Researcher: A phenylalanine on one of the target's helices offers an aromatic surface in a site otherwise rich in lysine and arginine. The target is the protein component of Helicobacter ribonuclease P, possibly just one domain of it, and the binder is a 65-residue minibinder.

Target: MQALKVDSLKNTQEFNLVYKNARRFSTPYFLLYLCKIDTLTQKLKTPNKKPLRQLNAILSRGAQAYLGLSVARKVGNAPKRNRYKRQMRAIFRDEVFRDYIAVFVPKAEMAQLEFSAFRALCLKALN

Starting binder: QSEIDFDFELNEEAEAIYAEFTQRVKETGSIKLTYEQMAANASEEQREIALFFFYPFKAAEEALQ

Folding the sequences together gives this model.
């Protein structure tokens, strides 16, 4: 099985584009802002073309999916925060996330969440 | 010294806005009011940076329920 090419979100404007426009999937352990890129493109076809230009700039990087990580220091010590980042990147490489853009925001309760349950919740967000 | 890990480094301006946002949240007790105060006299770029911090602070507030 071949993992997706996933690129990161590179600045505050790219994060805000997702925050403002993507569906918010909330769990006791994390938030996931997640949107299929085609859906986002259609939503941004408005008279104000600036958001669509911002999306197209992201897409010009040529990845198969895009992921922003926003991990507050209060959710855990550095090893825990790095684990959550590693786990989310691993989950997002799955083919099912092709052509998605997302921002992941863990809560302190992430420490109680096993990887398999974490993955299952992320897959649930696709519906 | 950002309190949030990202896959990119915050510049000096963003770090300063983070510090001010954090301090104002302590003072007002309200993430929404903090954003509104900081956005009121800010440039477009500064407003976008403040908005960027608004979202993770709101997520953290909801987790404390």
């Amino acid at each position: 099985m071949q993992a997706l090419k996933v690129d990161s979100l590179k600045n505050t404007q790219e994060f805000n584009l997702v925050y403002k426009n993507a569906r918010r999937f909330s769990t006791p352990y994390f938030l996931l802002y997640l949107c299929k890129i085609d859906t986002l493109t259609q939503k941004l076809k408005t008279p104000n073309k600036k958001p669509l230009r911002q999306l197209n700039a992201i897409l010009s990087r040529g990845a198969q999916a895009y992921l922003g990580l926003s991990v507050a220091r209060k959710v855990g010590n550095a090893p825990k925060r790095n684990r959550y980042k590693r786990q989310m990147r691993a989950i997002f490489r799955d083919e099912v996330f092709r052509d998605y853009i997302a921002v992941f925001v863990p809560k302190a309760e992430m420490a109680q969440l096993e990887f398999s349950a974490f993955r299952a919740l992320c897959l649930k967000a696709l519906n | 010294q950002s309190e949030i890990d990202f896959d990119f480094e915050l510049n000096e301006e963003a770090e300063a806005i983070y510090a001010e946002f954090t301090q104002r949240v302590k003072e007002t007790g309200s993430i929404k009011l903090t954003y509104e105060q900081m956005a009121a006299n800010a440039s477009e770029e500064q407003r976008e940076i403040a908005l960027f911090f608004f979202y993770p602070f709101k997520a953290a507030e909801e987790a404390l329920q």

How do they meet?

Modeller: That phenylalanine is target F15, covered by binder F6, F8 and F52. The binder's N-terminal loop runs along target residues 70 to 73, while its third helix lies across target N16, Y19 and K20 and reaches K107. All structures and outcomes here are computer predictions, not laboratory measurements. Each design is compared with the reference, the best so far.

Researcher: Binder A14, in the first helix, has no steady contact with the target. Gain, loss or no change from A14N?

Modeller: A predicted loss, with no reliable placement on the target. Asparagine suits helices less well than alanine, so the cost may lie in the binder's fold.

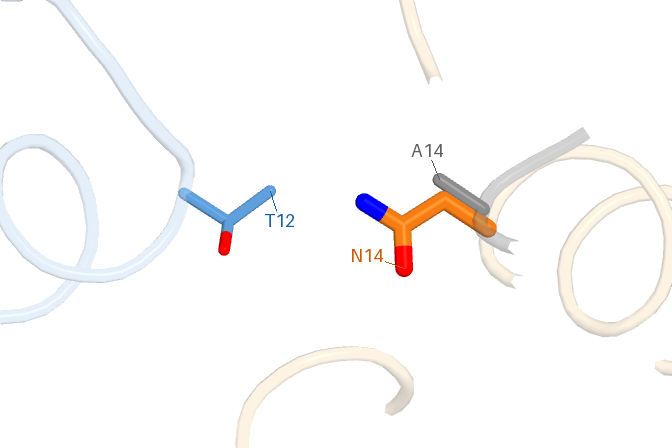
A14N near target T12, with the old side chain gray, the new one orange and target residues blue. Only one of the repeated predictions is pictured each time, with dashes for its possible hydrogen bonds; the text counts only contacts that most of the models share.

Researcher: Binder loop residue D5 makes a backbone hydrogen bond with target V71, pairs with R81 and rests on K85. Binder F52, in the third helix, lies on target T12 and F15, with a backbone hydrogen bond involving N16. Does D5E+F52K strengthen the hold?

Modeller: No, predicted binding weakens, and the pose is uncertain. Lysine plausibly suits the F15 surface poorly, though the longer acid could also contribute.

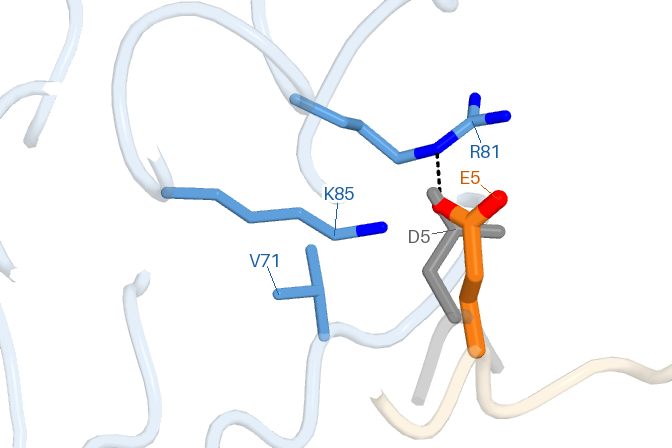
D5E with target V71, R81 and K85.

Researcher: On the third helix, binder E48 hydrogen-bonds to target N16 and pairs with K20, while binder Y55 rests on target Y19. With E48L+Y55H, would the complex be more or less stable?

Modeller: Less stable, by prediction, and no dependable pose emerges. Leucine cannot form a salt bridge and histidine offers a smaller ring, so either could matter.

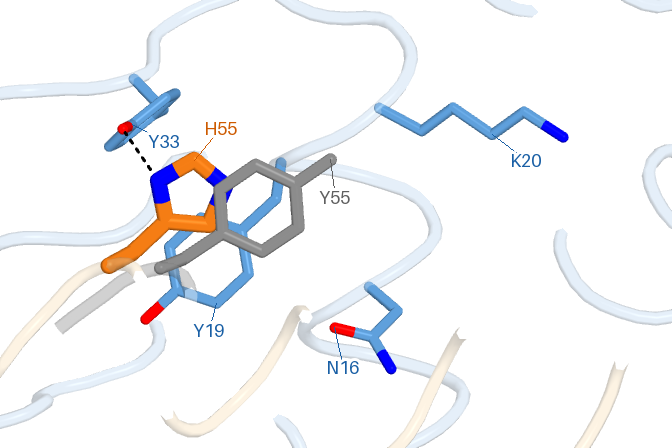
Y55H with target N16, Y19, K20 and Y33.

Researcher: Binder T22, in the first helix, and S43, in a loop, make no lasting target contact. Gain, loss or no change from T22S+S43N?

Modeller: A predicted gain, and this becomes the reference. Neither new residue engages the target, so contacts don't explain it.

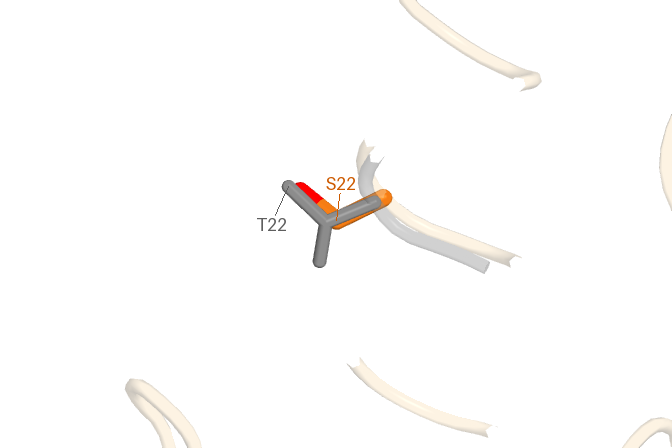
T22S, with no target residue close enough to draw.

Researcher: In the N-terminal loop, binder D7 touches target S8 and pairs with R89. Binder F8 nestles against target K10, N11, T12 and F15. Does D7H+F8R tighten binding?

Modeller: No, predicted binding is far weaker, with no trustworthy pose. Losing an acid and swapping a ring for a positive charge both seem ill suited to this basic site.

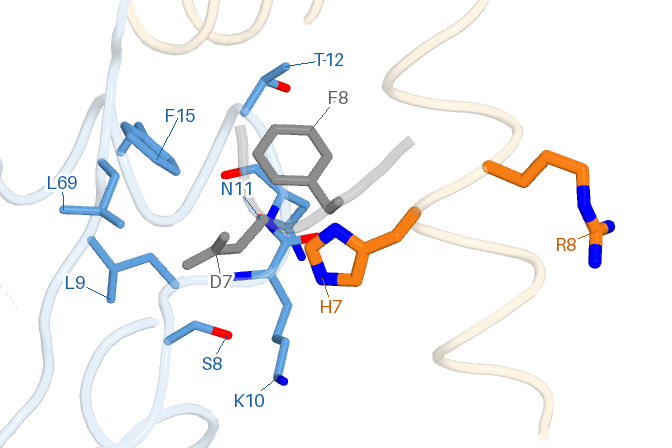
D7H+F8R overlaid on the reference pose, with target S8, K10, N11, T12 and F15.

Researcher: Binder S2, in that loop, grazes target R73, and binder E13, in the first helix, has no steady contact. Would S2I+E13Q make the complex more or less stable?

Modeller: Less stable in the prediction. Neither new side chain settles on the target. Removing negative charge may matter, but the contacts give no clear reason.

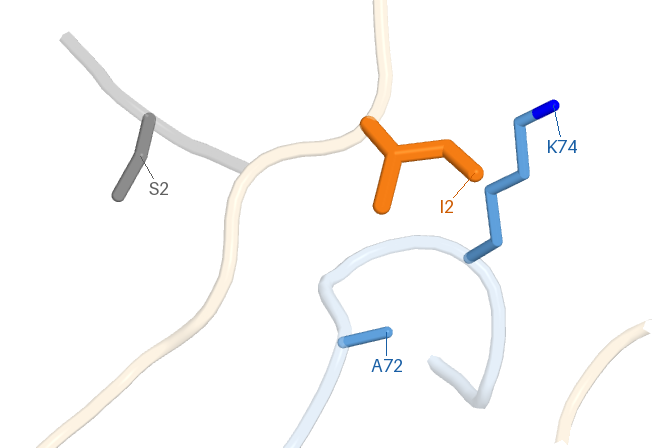
S2I with target A72 and K74, the old binder overlaid on the new pose.

Researcher: Binder I4 lies along target S70, V71 and A72. Binder A63, near the third helix's end, touches target K107. Gain, loss or no change from I4F+A63E?

Modeller: No real change is predicted, so the reference stays. F4 keeps only target A72. E63 rests on target K107 and A108 and hydrogen-bonds to the A108 backbone, but approaches the like charge of E109. Binder D5 also gains packing on target R81. These effects may cancel.

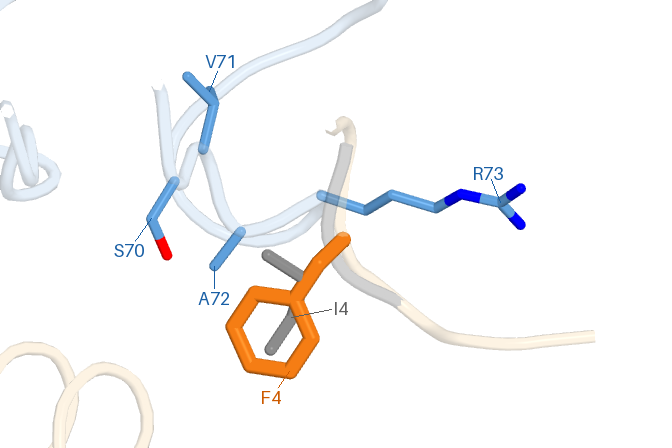
I4F with target S70, V71, A72 and R73.

Researcher: Binder F52 covers target T12 and F15, and binder E62, farther along the helix, pairs with target R24. Does F52N+E62F strengthen the grip?

Modeller: No, the modelled grip is much weaker, and the binder's position is unclear. An aromatic contact and a salt bridge are removed together, so their shares are unknown.

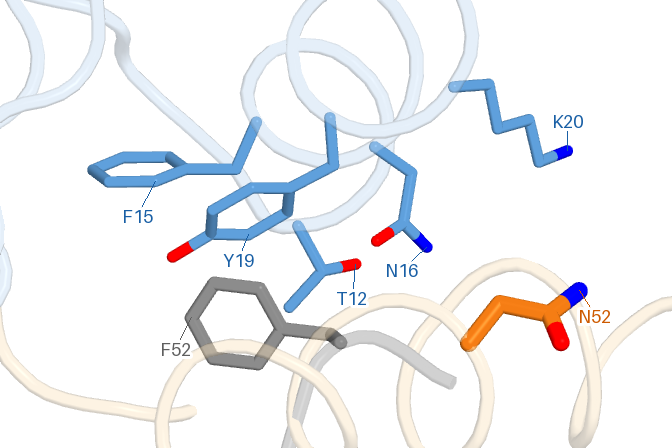
F52N overlaid on the reference pose, with target T12, F15, N16, Y19 and K20.

Researcher: Binder F6 sits against target F15 and S70, and its neighbour D7 pairs with target R89. With F6M+D7Y, is the complex more or less stable?

Modeller: Far less stable, as computed, without a convincing pose. Methionine is hydrophobic but lacks a flat ring, and tyrosine lacks the charge. Either may loosen the loop.

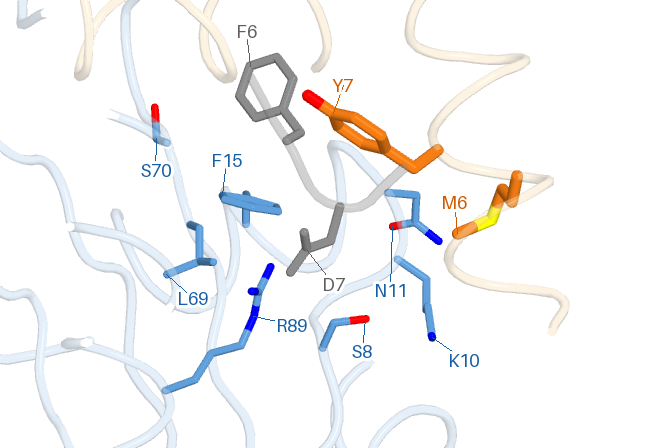
F6M+D7Y overlaid on the reference pose, with target S8, F15, S70 and R89.

Researcher: On the third helix, binder L51 leans on target N16 and K20, while E62 pairs with target R24. Gain, loss or no change from L51N+E62W?

Modeller: A large predicted loss. N51 hydrogen-bonds to target N16 and W62 lies on target L31, but the leucine's packing and the R24 salt bridge disappear, as does binder D5's packing on target K85. The new contacts apparently cannot compensate.

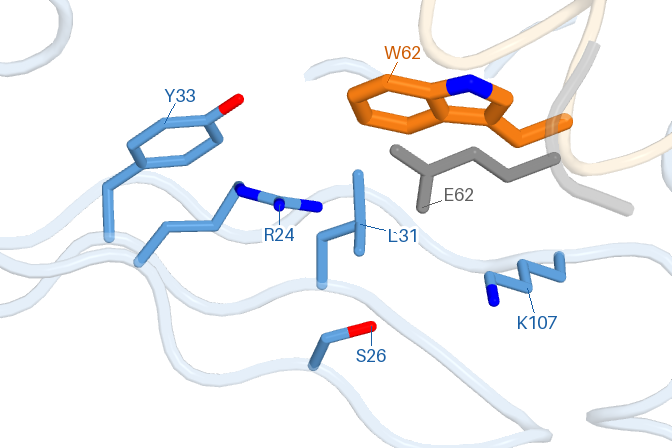
E62W with target R24, S26, L31, Y33 and K107.

Researcher: Binder E3 makes a backbone hydrogen bond with target R73, and binder Y55 rests on target Y19. Does E3Y+Y55F strengthen binding?

Modeller: No, binding is expected to weaken. Both contacts survive, but binder D5 loses its packing on target K85, and binder A59 comes off target V105. The missing charge or hydroxyl may subtly shift the fit.

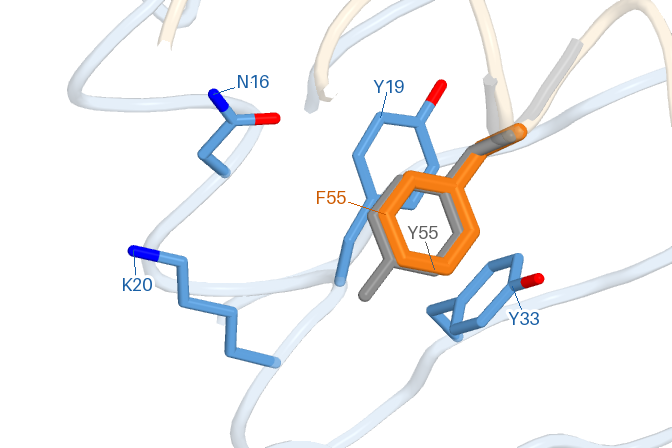
Y55F with target N16, Y19, K20 and Y33.

Researcher: Binder I4 again spans target S70 to A72, and binder A63 touches target K107. Would I4Y+A63H leave the complex more or less stable?

Modeller: Less stable, the prediction says. Y4 reaches only target A72, and H63 finds no steady partner. Both rings tried at position 4 seem to follow this stretch less closely than isoleucine, though here nothing at 63 compensates.

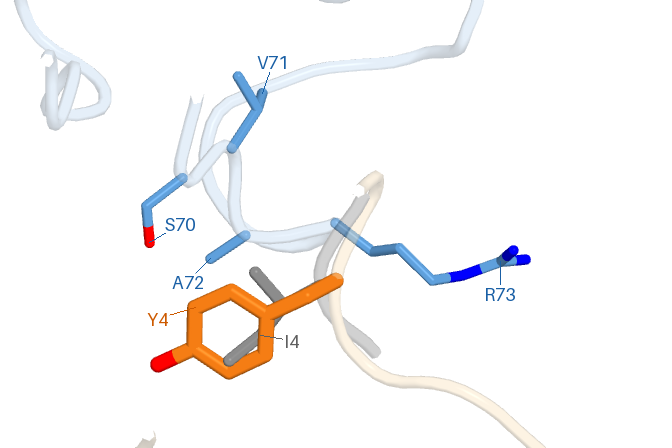
I4Y with target S70, V71, A72 and R73.

Researcher: In the third helix, binder P56 only brushes target Y19, S70 and V105, and binder A60 has no steady contact in this reference. Gain, loss or no change from P56E+A60E?

Modeller: A large predicted gain, giving a new reference. E56 hydrogen-bonds to target Y19 and S70 and packs against Y19, while E60 pairs with target K74. Binder E48, F52 and Y55 add packing on target N16, Y19 and K20 respectively, though binder A59 leaves target L31. Added negative charge probably suits the site, and removing proline may regularize the helix. Neither mutation can be credited alone.

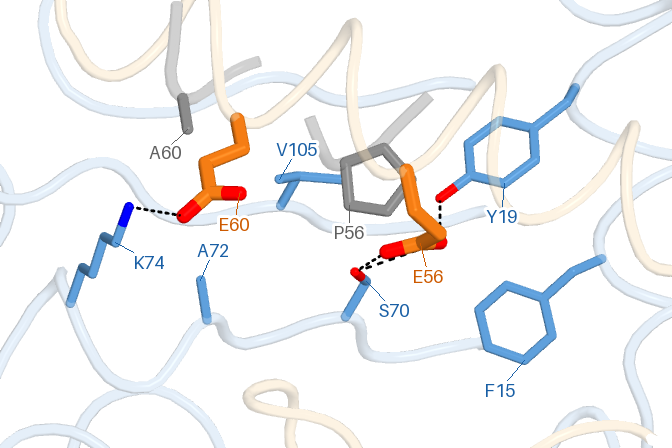
P56E+A60E with target F15, Y19, S70, A72, K74 and V105.

Researcher: Binder L10, in the loop before the first helix, skims target T12. Does L10P strengthen the hold?

Modeller: No, the predicted hold is far weaker. P10 has no steady contact, binder I4 and F6 lose their packing on target A72 and F15, and binder D5 loses a salt bridge with target R73. Proline's constrained backbone may pull the loop out of position.

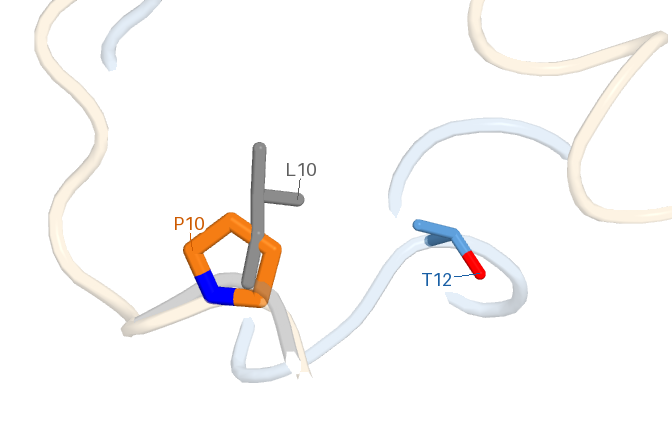
L10P beside target T12.

Researcher: Binder F52 now covers target T12, F15 and Y19, keeping its backbone bond with N16. With F52L, is the complex more or less stable?

Modeller: Much less stable in the model, although leucine keeps those partners. Binder I4 loses target V71 and A72, and binder F8 loses target T12. Binder D5 and E60 gain packing on target V71 and K74, apparently to little benefit. The full ring probably fills space that keeps the loop seated too.

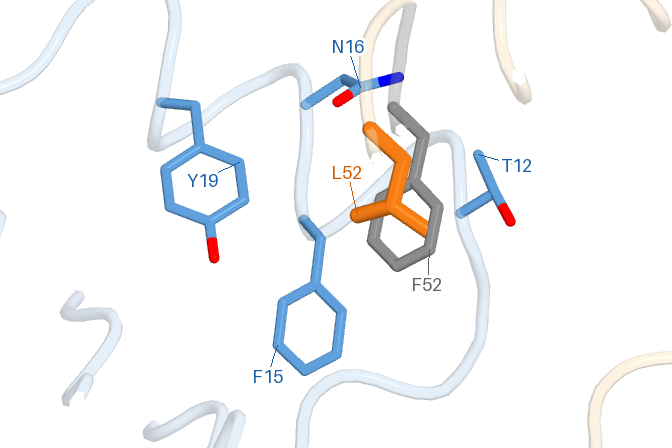
F52L with target T12, F15, N16 and Y19.

Researcher: Binder E3 bonds to target R73 through the backbone, and binder L10 skims target T12. Gain, loss or no change from E3Q+L10F?

Modeller: Essentially no predicted change, so the reference stands. Q3 keeps the backbone bond, which needs no charge, and F10 is just as peripheral. Backbone shape may matter more than side chain at these positions.

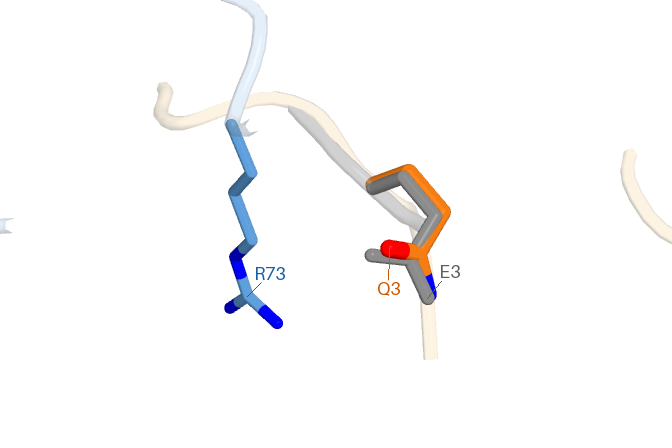
E3Q beside target R73.

Researcher: Binder F6 lies on target F15 and S70. Binder E62 now pairs with target R24 and K107, hydrogen-bonds to S26 and rests on L31. Does F6R+E62D strengthen binding?

Modeller: No, computed binding weakens. R6 merely grazes target F15 and L69, D62 keeps only target R24, and binder D5 loses its salt bridge with target R73. Arginine seems a poor cover for F15, and aspartate looks too short for glutamate's other partners.

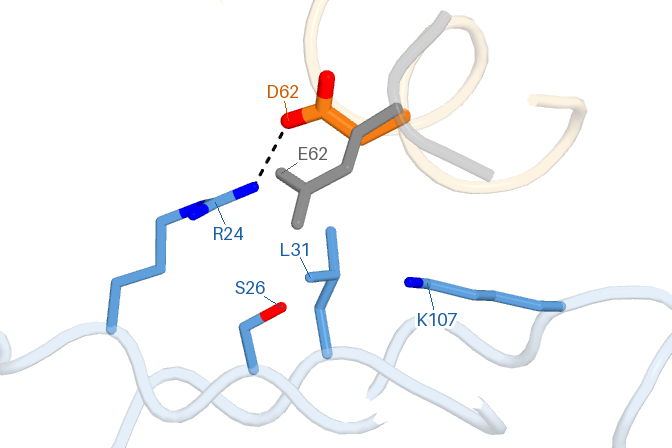
E62D with target R24, S26, L31 and K107.

Researcher: Binder S2 still grazes target R73. With S2I alone, would the complex be more or less stable?

Modeller: More stable, by prediction, so it becomes the reference. I2 also only grazes target R73, and binder D7 loses its packing on target S8, so contacts don't explain the gain. The earlier loss with S2I could reflect E13Q or the different reference.

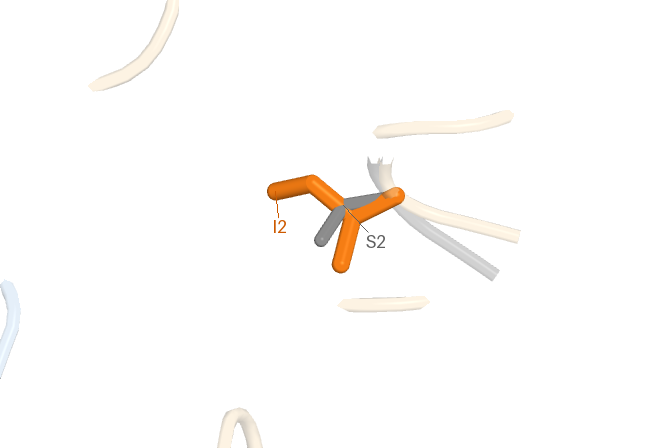
S2I, with no target residue close enough to draw.

Researcher: Which design is best overall?

Modeller: That one, carrying S2I+T22S+S43N+P56E+A60E. It is predicted to bind far better than the start, with a confidently modelled interface.

Final binder: QIEIDFDFELNEEAEAIYAEFSQRVKETGSIKLTYEQMAANANEEQREIALFFFYEFKAEEEALQ

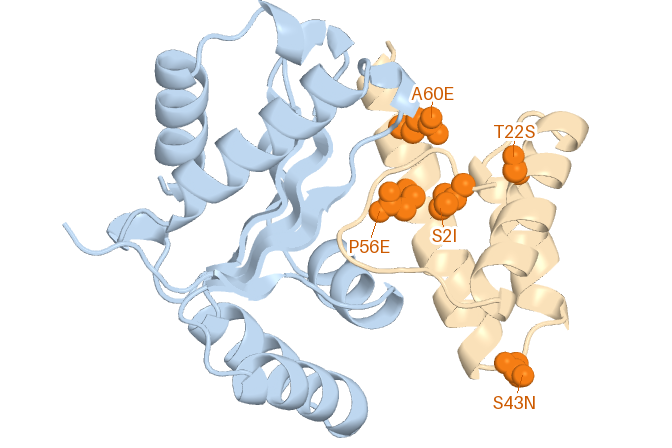
The final complex, with the target pale blue, the binder pale orange and side chains that differ from the start as orange spheres.

Researcher: What does this target want from a binder?

Modeller: The predictions favor aromatic rings around target F15, supplied by binder F6, F8 and F52. The evidence is clearest at 52, where even leucine falls far short. Binder L51 and Y55 extend that packing across target N16, Y19 and K20.

Around this core they favor acids: binder D5 for target R73, R81 and K85, D7 for R89, E44 for K50, E48 for K20, and E62 for R24 and K107. The binder pair E56 and E60 is also favored. E56 hydrogen-bonds to target Y19 and S70, while E60 ends up resting on target A72 rather than pairing with K74.

The binder's loop should keep its backbone bonds to target V71 and R73, with I4 lying alongside. Avoid proline at binder position 10 and smaller side chains at 52. Positive charges in place of the rings, and removing or shortening the acid at 62, also look unfavorable, though that evidence comes only from paired mutations.